The target was a heavy-metal-associated domain-containing protein from Chromatiales.

Target sequence: MTITRIEVDNINCGGCMKTIENGLLRLDGVTRVDIDLEAGAVSIEATNLSRDALAAVLSGMGYPEHNSVSGIGSAAAKAKSFINGAIGKLS

Starting minibinder sequence: SRRRMLRMIRRVLRLAMKMEPDEEIAEIVAFVLTKVYMAGSDLSDAEMEYYMNQALDEIGLTKRSDREMIKRKAMEVVRELRRQ

Backbone model:
């Protein structure tokens, strides 16, 4: 059982927390997800998942690790974060 | 309406993903067009470009060649949407 803390970009709305929690809790081995909005950090209690695997999942949801992306990659992550939030609010 | 807007967002996303094999590029195109259509209906190409530039600023895409590439691809999707 390991607790992994990842500082990410794009955590700045209420819909972000639910999206992150639901996305991570679907993974086998994830037992707790804790989000520090002020720090922009996600803490994940999991087994059998590396830090790189967890960071990749967050990035795929639009929350790349802080300072980890190129210009296109960073823009795409922000775009994905917005679209996911808009769909959530409108649904 | 909220349902109409949601259908528009999903249509734009689906078409951008169909037309652009690079997932990251497709996501940026979908975002840009979502912002354009949220700004208004029946926009001229010049008005669309104005809102496209604002959307690109919002996500921090600053390199000129990248911005021009995204706008070209976004207009391809617009032309396909108009054809349907």
């Amino acid at each position: 059982m390991t607790i992994t803390r990842i500082e990410v970009d794009n955590i700045n709305c209420g819909g972000c927390m639910k999206t992150i929690e639901n996305g991570l809790l679907r993974l086998d081995g994830v037992t707790r997800v804790d989000i520090d909005l002020e720090a922009g950090a996600v803490s994940i209690e999991a087994t059998n998942l590396s830090r790189d695997a967890l960071a990749a999942v967050l990035s795929g949801m639009g929350y790349p690790e802080h300072n980890s992306v190129s210009g296109i990659g960073s823009a795409a992550a922000k775009a994905k974060s917005f679209i996911n939030g808009a769909i959530g609010k409108l649904s | 309406s909220r349902r109409r807007m949601l259908r528009m967002i999903r249509r734009v996303l689906r078409l951008a993903m169909k037309m652009e094999p690079d997932e990251e590029i497709a996501e940026i195109v979908a975002f840009v067009l979502t912002k354009v259509y949220m700004a208004g209906s029946d926009l001229s190409d010049a008005e669309m470009e104005y809102y496209m530039n604002q959307a690109l600023d919002e996500i921090g895409l600053t390199k000129r060649s990248d911005r021009e590439m995204i706008k070209r691809k976004a207009m391809e999707v617009v032309r396909e949407l108009r054809r349907q």

All structures and binding effects described here were predicted by computation, and none was measured experimentally.

The first candidate introduced Arg10→Tyr, Leu13→Met and Glu27→Lys into the starting binder, and was predicted to bind much more weakly. In helix 1, Arg10 had only grazed the target's Ile87 and Ser91, and Leu13 its Ile83, while Glu27 in helix 2 had rested against target Lys80. The candidate could not be placed on the target with confidence. A lysine facing Lys80 may have caused charge repulsion, although the other substitutions could also have contributed. The starting binder remained the working design.

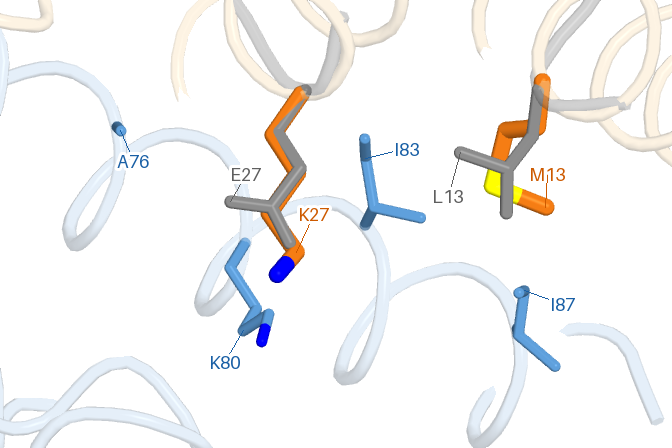
Glu27→Lys and Leu13→Met laid onto the earlier pose near target Lys80, Ile83 and Ile87, with old side chains in gray, new ones in orange and target residues in blue. In every panel, a dashed line is a polar contact in that particular model; only those that persist from model to model count as bonds in the text.

Glu24→Asp, Glu27→Ala and Thr34→Ile, all in helix 2, together gave a better predicted binder. Asp24 kept its predecessor's contact with target Ala76 and added a salt bridge to Lys80. Ala27 still lay against that lysine, and the binder's Glu23 now did too. Where Thr34 had hardly reached target Phe82, the more hydrophobic Ile34 packed against Ile83. Both the charge pairing and the added nonpolar contact plausibly helped, and this candidate became the working design.

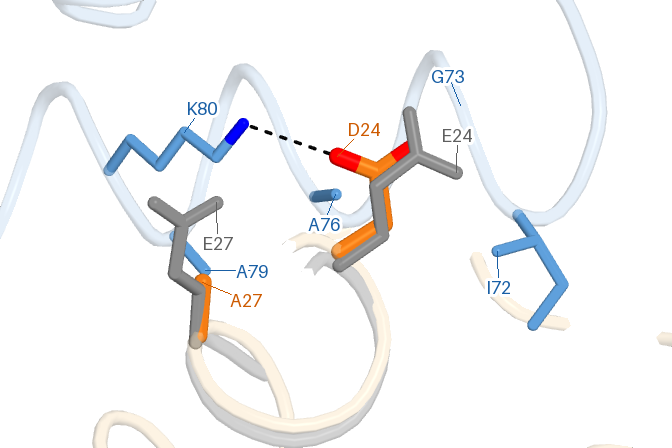
Glu27→Ala and Glu24→Asp beside target Ala76, Ala79 and Lys80.

The combination of Arg10→Leu, Met17→Lys and Ala27→Tyr was predicted to be neutral. Leu10 turned a glancing contact with target Ile87 into proper packing, position 17 in helix 1 had no lasting target contact either way, and Tyr27 leaned on target Lys80 as alanine had. Position 27 thus appeared to accept both small and large uncharged side chains. The working design was unchanged.

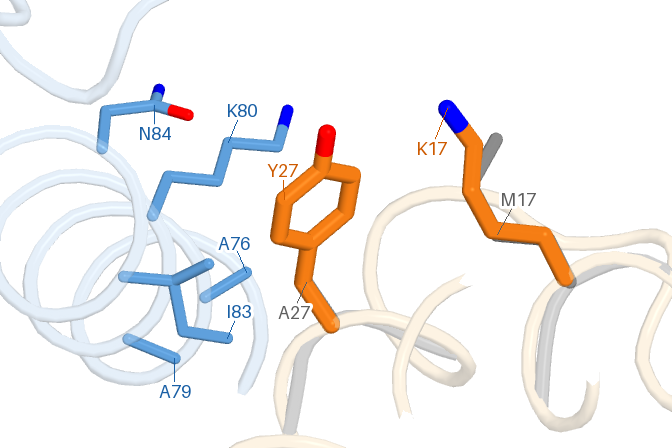
Ala27→Tyr and Met17→Lys with target Ala76, Lys80, Ile83 and Asn84.

With Arg10→Pro, Asp24→His and Phe31→Gly, the modelled interaction got weaker. His24 still touched target Ala76 but lost the salt bridge to Lys80. In helix 2, Phe31 had covered target Ala79 and Phe82, which glycine scarcely reached. Pro10 made no stable target contact and may have distorted helix 1. The interface also shifted: binder Leu6, Glu23 and Leu61 lost contacts, while Met38 and Glu58 gained some. Each substitution had a plausible cost, and none was kept.

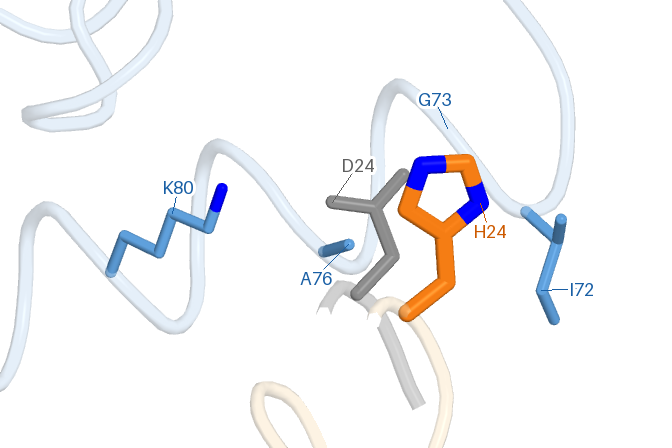
Asp24→His near target Ile72, Ala76 and Lys80.

Next came Asp24→Glu and Ile28→Phe, and the predicted effect was positive. Glu24 retained the contact with target Ala76 but gave up the salt bridge, and binder Asp66 in helix 4 stopped packing against target Ile72. Phe28, in helix 2, met the same target residues as isoleucine had: Ile72, Ala75 and Ala76. Alanines leave room for a bulky neighbor, so the ring may have covered this patch more fully, though it was not tested alone. Both substitutions entered the working design.

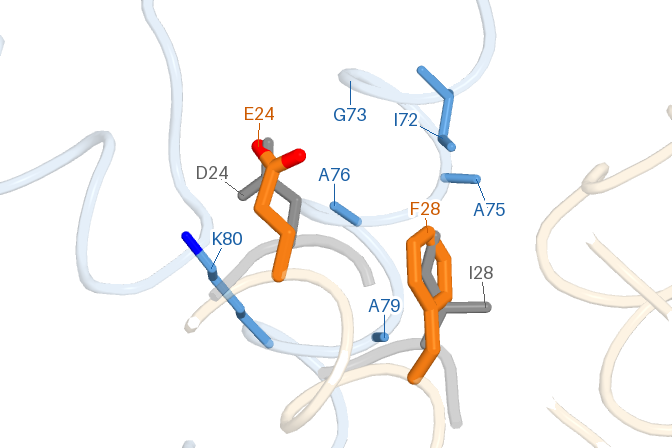
Ile28→Phe and Asp24→Glu with target Ile72, Ala75, Ala76 and Lys80.

A candidate carrying Ile9→Phe, Phe31→Gly and Gly60→Arg was predicted to be strongly deleterious. Ile9 in helix 1 had packed against target Ile87, Phe31 against Ala79 and Phe82, and the binder's loop residue Gly60 had brushed Ala75. No reliable binding pose emerged. Removing the ring at 31 had earlier left a pose intact, so crowding at position 9 or the loss of a flexible loop glycine may have added to the damage. The candidate was discarded.

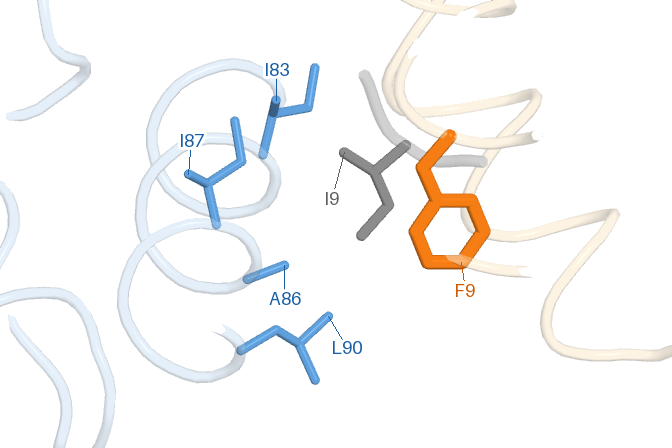
Ile9→Phe laid onto the earlier pose beside target Ile83, Ala86, Ile87 and Leu90.

Phe31→Asn with Leu61→Ser made a far poorer predicted binder. Phe31 had supplied nonpolar surface to target Ala79 and Phe82, and Leu61, in the loop after helix 3, had done the same for Ile72 and Ala75. With smaller, polar side chains at both positions, the binding arrangement became uncertain. Such groups give up favorable contacts with water when buried, and this patch probably offered little in return. The working design stood.

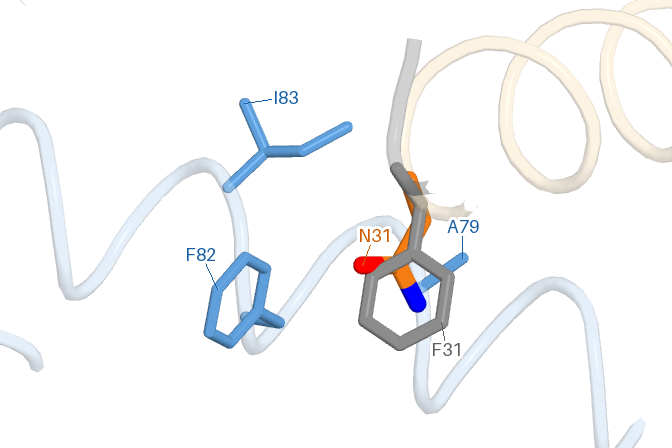
Phe31→Asn facing target Ala79, Phe82 and Ile83.

Leu13→Arg and Glu23→Pro left the modelled interaction essentially unchanged. Arg13 skimmed target Ile83 and Ile87, as leucine had, and also Asn84. Pro23 lost the glutamate's contact with target Lys80, but the neighboring Glu24 formed a salt bridge to it, perhaps compensating. Proline is generally tolerated at the beginning of a helix, where this one sat in helix 2. Neither substitution was adopted.

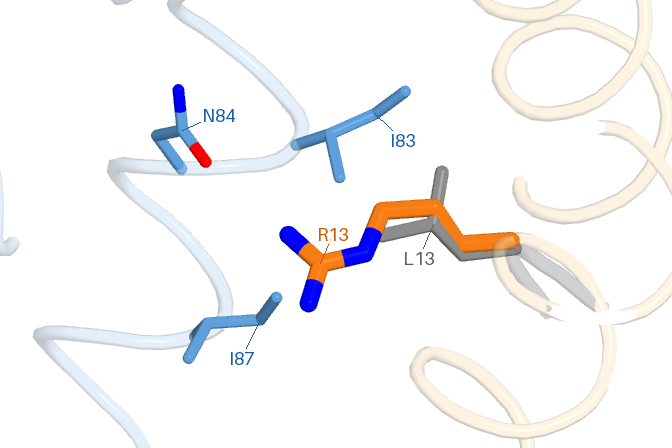
Leu13→Arg near target Ile83, Asn84 and Ile87.

For Phe28→Gly, Phe31→Val and Asp66→Leu, the predicted effect was strongly negative. The phenylalanines had spanned the target surface from Ile72 to Phe82, whereas Asp66 had made only marginal contact with Ile72. The candidate had no dependable pose. Losing both rings probably removed much of the hydrophobic contact made by helix 2, and glycine may also have loosened the helix. The working design was retained.

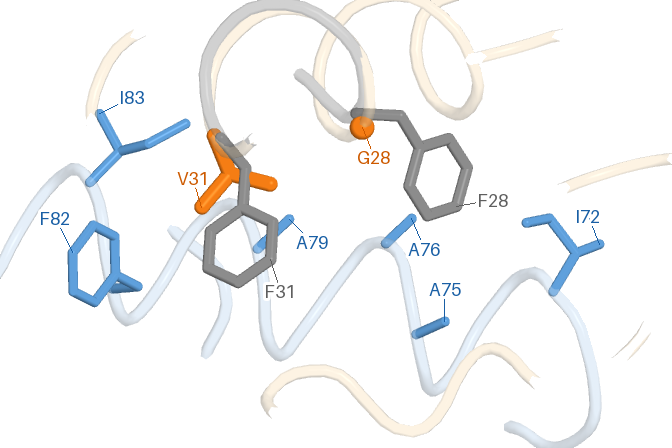
Phe31→Val and Phe28→Gly with target Ile72, Ala75, Ala76, Ala79 and Phe82.

The pair Glu23→Gln and Ile59→Asp was predicted to bind far more weakly. Glu23 had touched target Lys80, and Ile59 in helix 3 had nestled against Ala75, Lys78 and Ala79. How the candidate would sit on the target was unclear. Since Glu23 had already been replaced in a neutral candidate, Asp59 was the likelier cause: despite the nearby lysine, it put a charge where nonpolar packing had been. The pair was dropped.

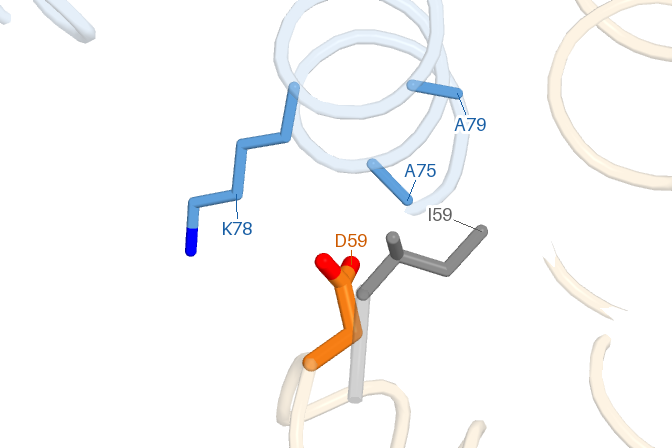
Ile59→Asp beside target Ala75, Lys78 and Ala79.

Combining Phe28→Leu and Lys35→Arg produced a poorer predicted binder. Leu28 still met target Ile72, Ala75 and Ala76, Arg35 in helix 2 lay against target Phe82 just as lysine had, and binder Asp66 regained its packing with Ile72. These contacts did not account for the decline, though leucine may have filled the site less completely than phenylalanine. The working design stayed as it was.

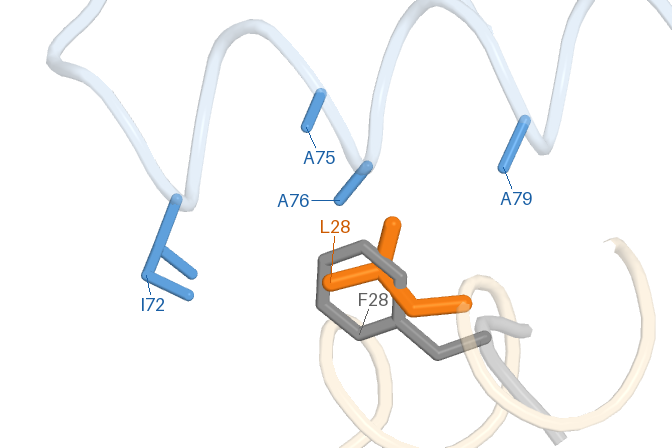
Phe28→Leu against target Ile72, Ala75, Ala76 and Ala79.

The candidate with Arg11→Ser, Glu23→Pro and Glu24→Asp was predicted to bind more tightly. Asp24 restored the salt bridge to target Lys80 while staying against Ala76, now with Phe28 also present. Pro23 had only a faint contact with Lys80, neither residue at position 11 in helix 1 engaged the target steadily, and binder Met38 lost its packing with target Phe82. The salt bridge was the most visible gain, but its share could not be separated out. All three substitutions were carried into the working design.

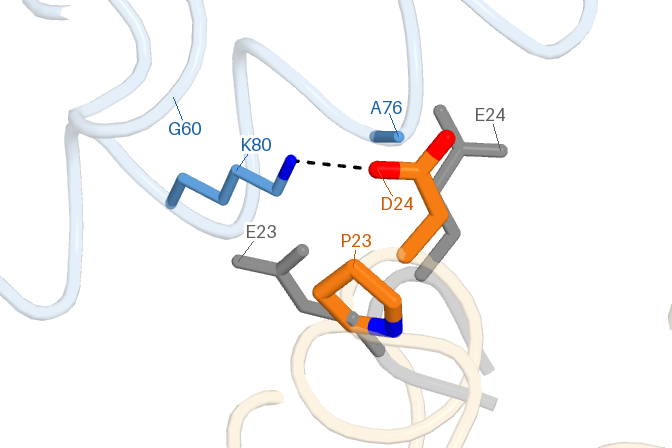
Glu24→Asp and Glu23→Pro near target Gly60, Ala76 and Lys80.

Arg2→Phe, Arg10→Glu and Lys35→Arg had no appreciable predicted effect. In helix 1, Phe2 preserved the packing against target Leu90 but lost arginine's hydrogen bond to the backbone of Lys89. Glu10 gave up light contacts with target Ile87 and Ser91, and Arg35 stayed on Phe82. The hydrogen bond therefore seemed dispensable here, and the tolerance of Arg35 pointed to Leu28 as the cause of the earlier decline. These substitutions were not kept.

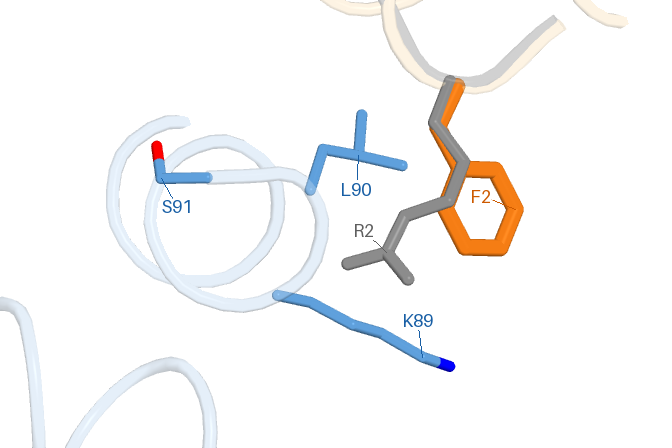
Arg2→Phe beside target Lys89, Leu90 and Ser91.

Glu20→Phe together with Pro23→Glu was predicted to be neutral. Position 20, in the loop before helix 2, had no persistent target contact with either side chain, and Glu23 merely grazed target Lys80, as proline had. This suggested that Pro23 had contributed little to the preceding improvement. The working design did not change.

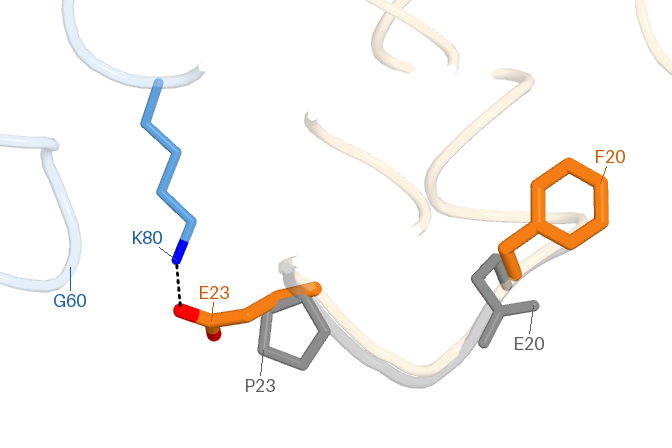
Pro23→Glu and Glu20→Phe with target Gly60 and Lys80.

After Leu13→Arg, Leu15→Val and Phe28→Ile, the modelled interaction became much weaker. Arg13 again only brushed target Ile83, Asn84 and Ile87, and position 15 in helix 1 remained without a steady target contact. Ile28 kept the ring's partners, but binder Ile59 lost target Ala79 while Ile25 and Asp66 picked up Ile72. The smaller side chain at 28 may have altered how the binder sat, and Val15 may have disturbed its fold; the contacts alone did not explain so large a drop. The candidate was set aside.

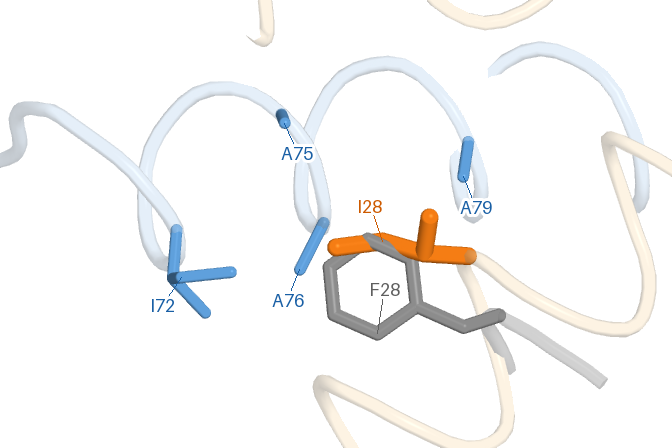
Phe28→Ile against target Ile72, Ala75, Ala76 and Ala79.

Another candidate brought together Phe31→Lys, Gly60→Trp and Leu61→Val, with a large negative predicted effect. Phe31's contacts with target Ala79 and Phe82, Gly60's light touch on Ala75, and Leu61's packing against Ile72 and Ala75 gave way to an unresolved pose. A charge on the nonpolar patch, a bulky residue in the loop and a shorter side chain at 61 were all plausible causes. None was carried forward.

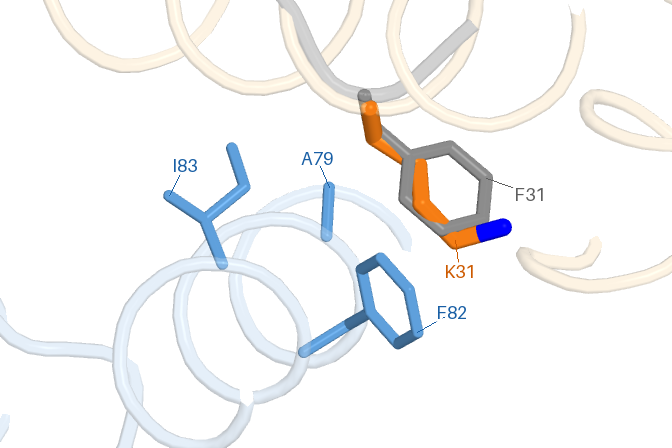
Phe31→Lys laid onto the earlier pose near target Ala79, Phe82 and Ile83.

Leu6→Pro and Phe28→Leu were together predicted to be highly deleterious. Leu6 had packed against target Ile87 and Leu90, and proline kept only Leu90. Binder Arg2 and Met5 also lost their packing with Leu90, and Ile9 with Ile87, suggesting that proline had disrupted helix 1. Leu28 retained target Ile72, Ala75 and Ala76, with binder Ile25 and Asp66 gaining contact with Ile72, but it probably added to the loss. The working design was kept.

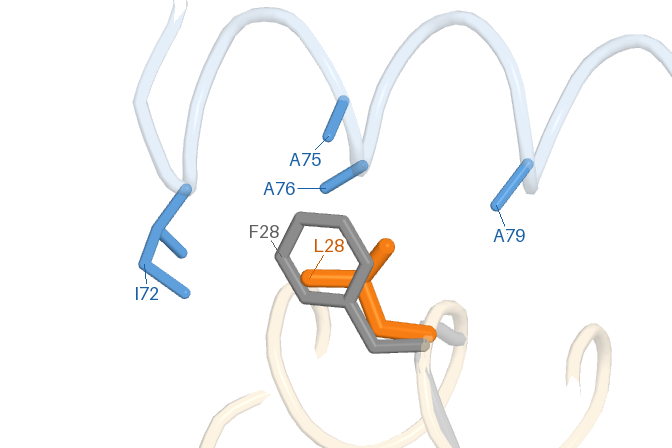
Phe28→Leu with target Ile72, Ala75, Ala76 and Ala79, with the old binder laid onto the new pose.

The best design overall differed from the start by Arg11→Ser, Glu23→Pro, Glu24→Asp, Glu27→Ala, Ile28→Phe and Thr34→Ile. It was a far better predicted binder, with a confidently modelled interface.

Final sequence: SRRRMLRMIRSVLRLAMKMEPDPDIAAFVAFVLIKVYMAGSDLSDAEMEYYMNQALDEIGLTKRSDREMIKRKAMEVVRELRRQ

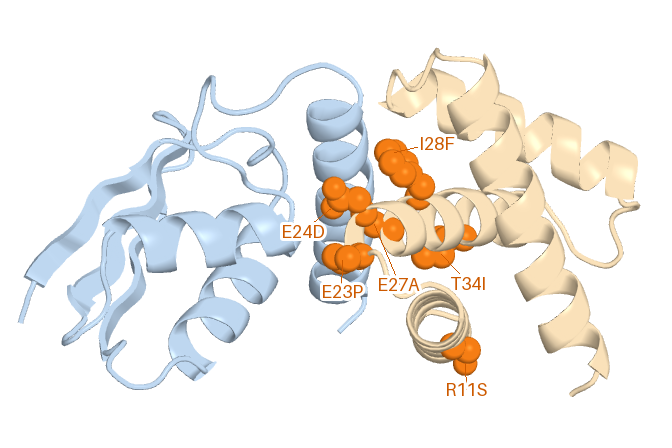
The whole final complex, with the target in pale blue, the binder in pale orange and side chains that differ from the start as orange spheres.

For this target, the predictions favored continuous hydrophobic cover of the helical surface from Ile72 to Leu90. At one end, binder Phe28, Ile59 and Leu61 shared the patch formed by target Ile72, Ala75, Ala76 and Ala79. In the middle, Phe31 and Ile34 covered target Ala79, Phe82 and Ile83, with lysine or arginine at 35 resting on Phe82. At the other end, Met5, Leu6 and Ile9 on an intact helix 1 met target Ile87 and Leu90. Phenylalanine was preferred at both 28 and 31, since every candidate that replaced either ring fared worse, although always alongside other substitutions.

Beside this nonpolar strip, the predictions favored aspartate at binder position 24 to pair with target Lys80, and tolerated alanine or tyrosine at 27. Positions 2, 10, 17, 20 and 23 accepted quite different side chains. The changes to avoid, as far as combined substitutions could show, were smaller side chains at 28 and 31, polar or charged groups at 31, 59 and 61, a positive charge at 27, bulky replacements for Gly60, and proline within helix 1.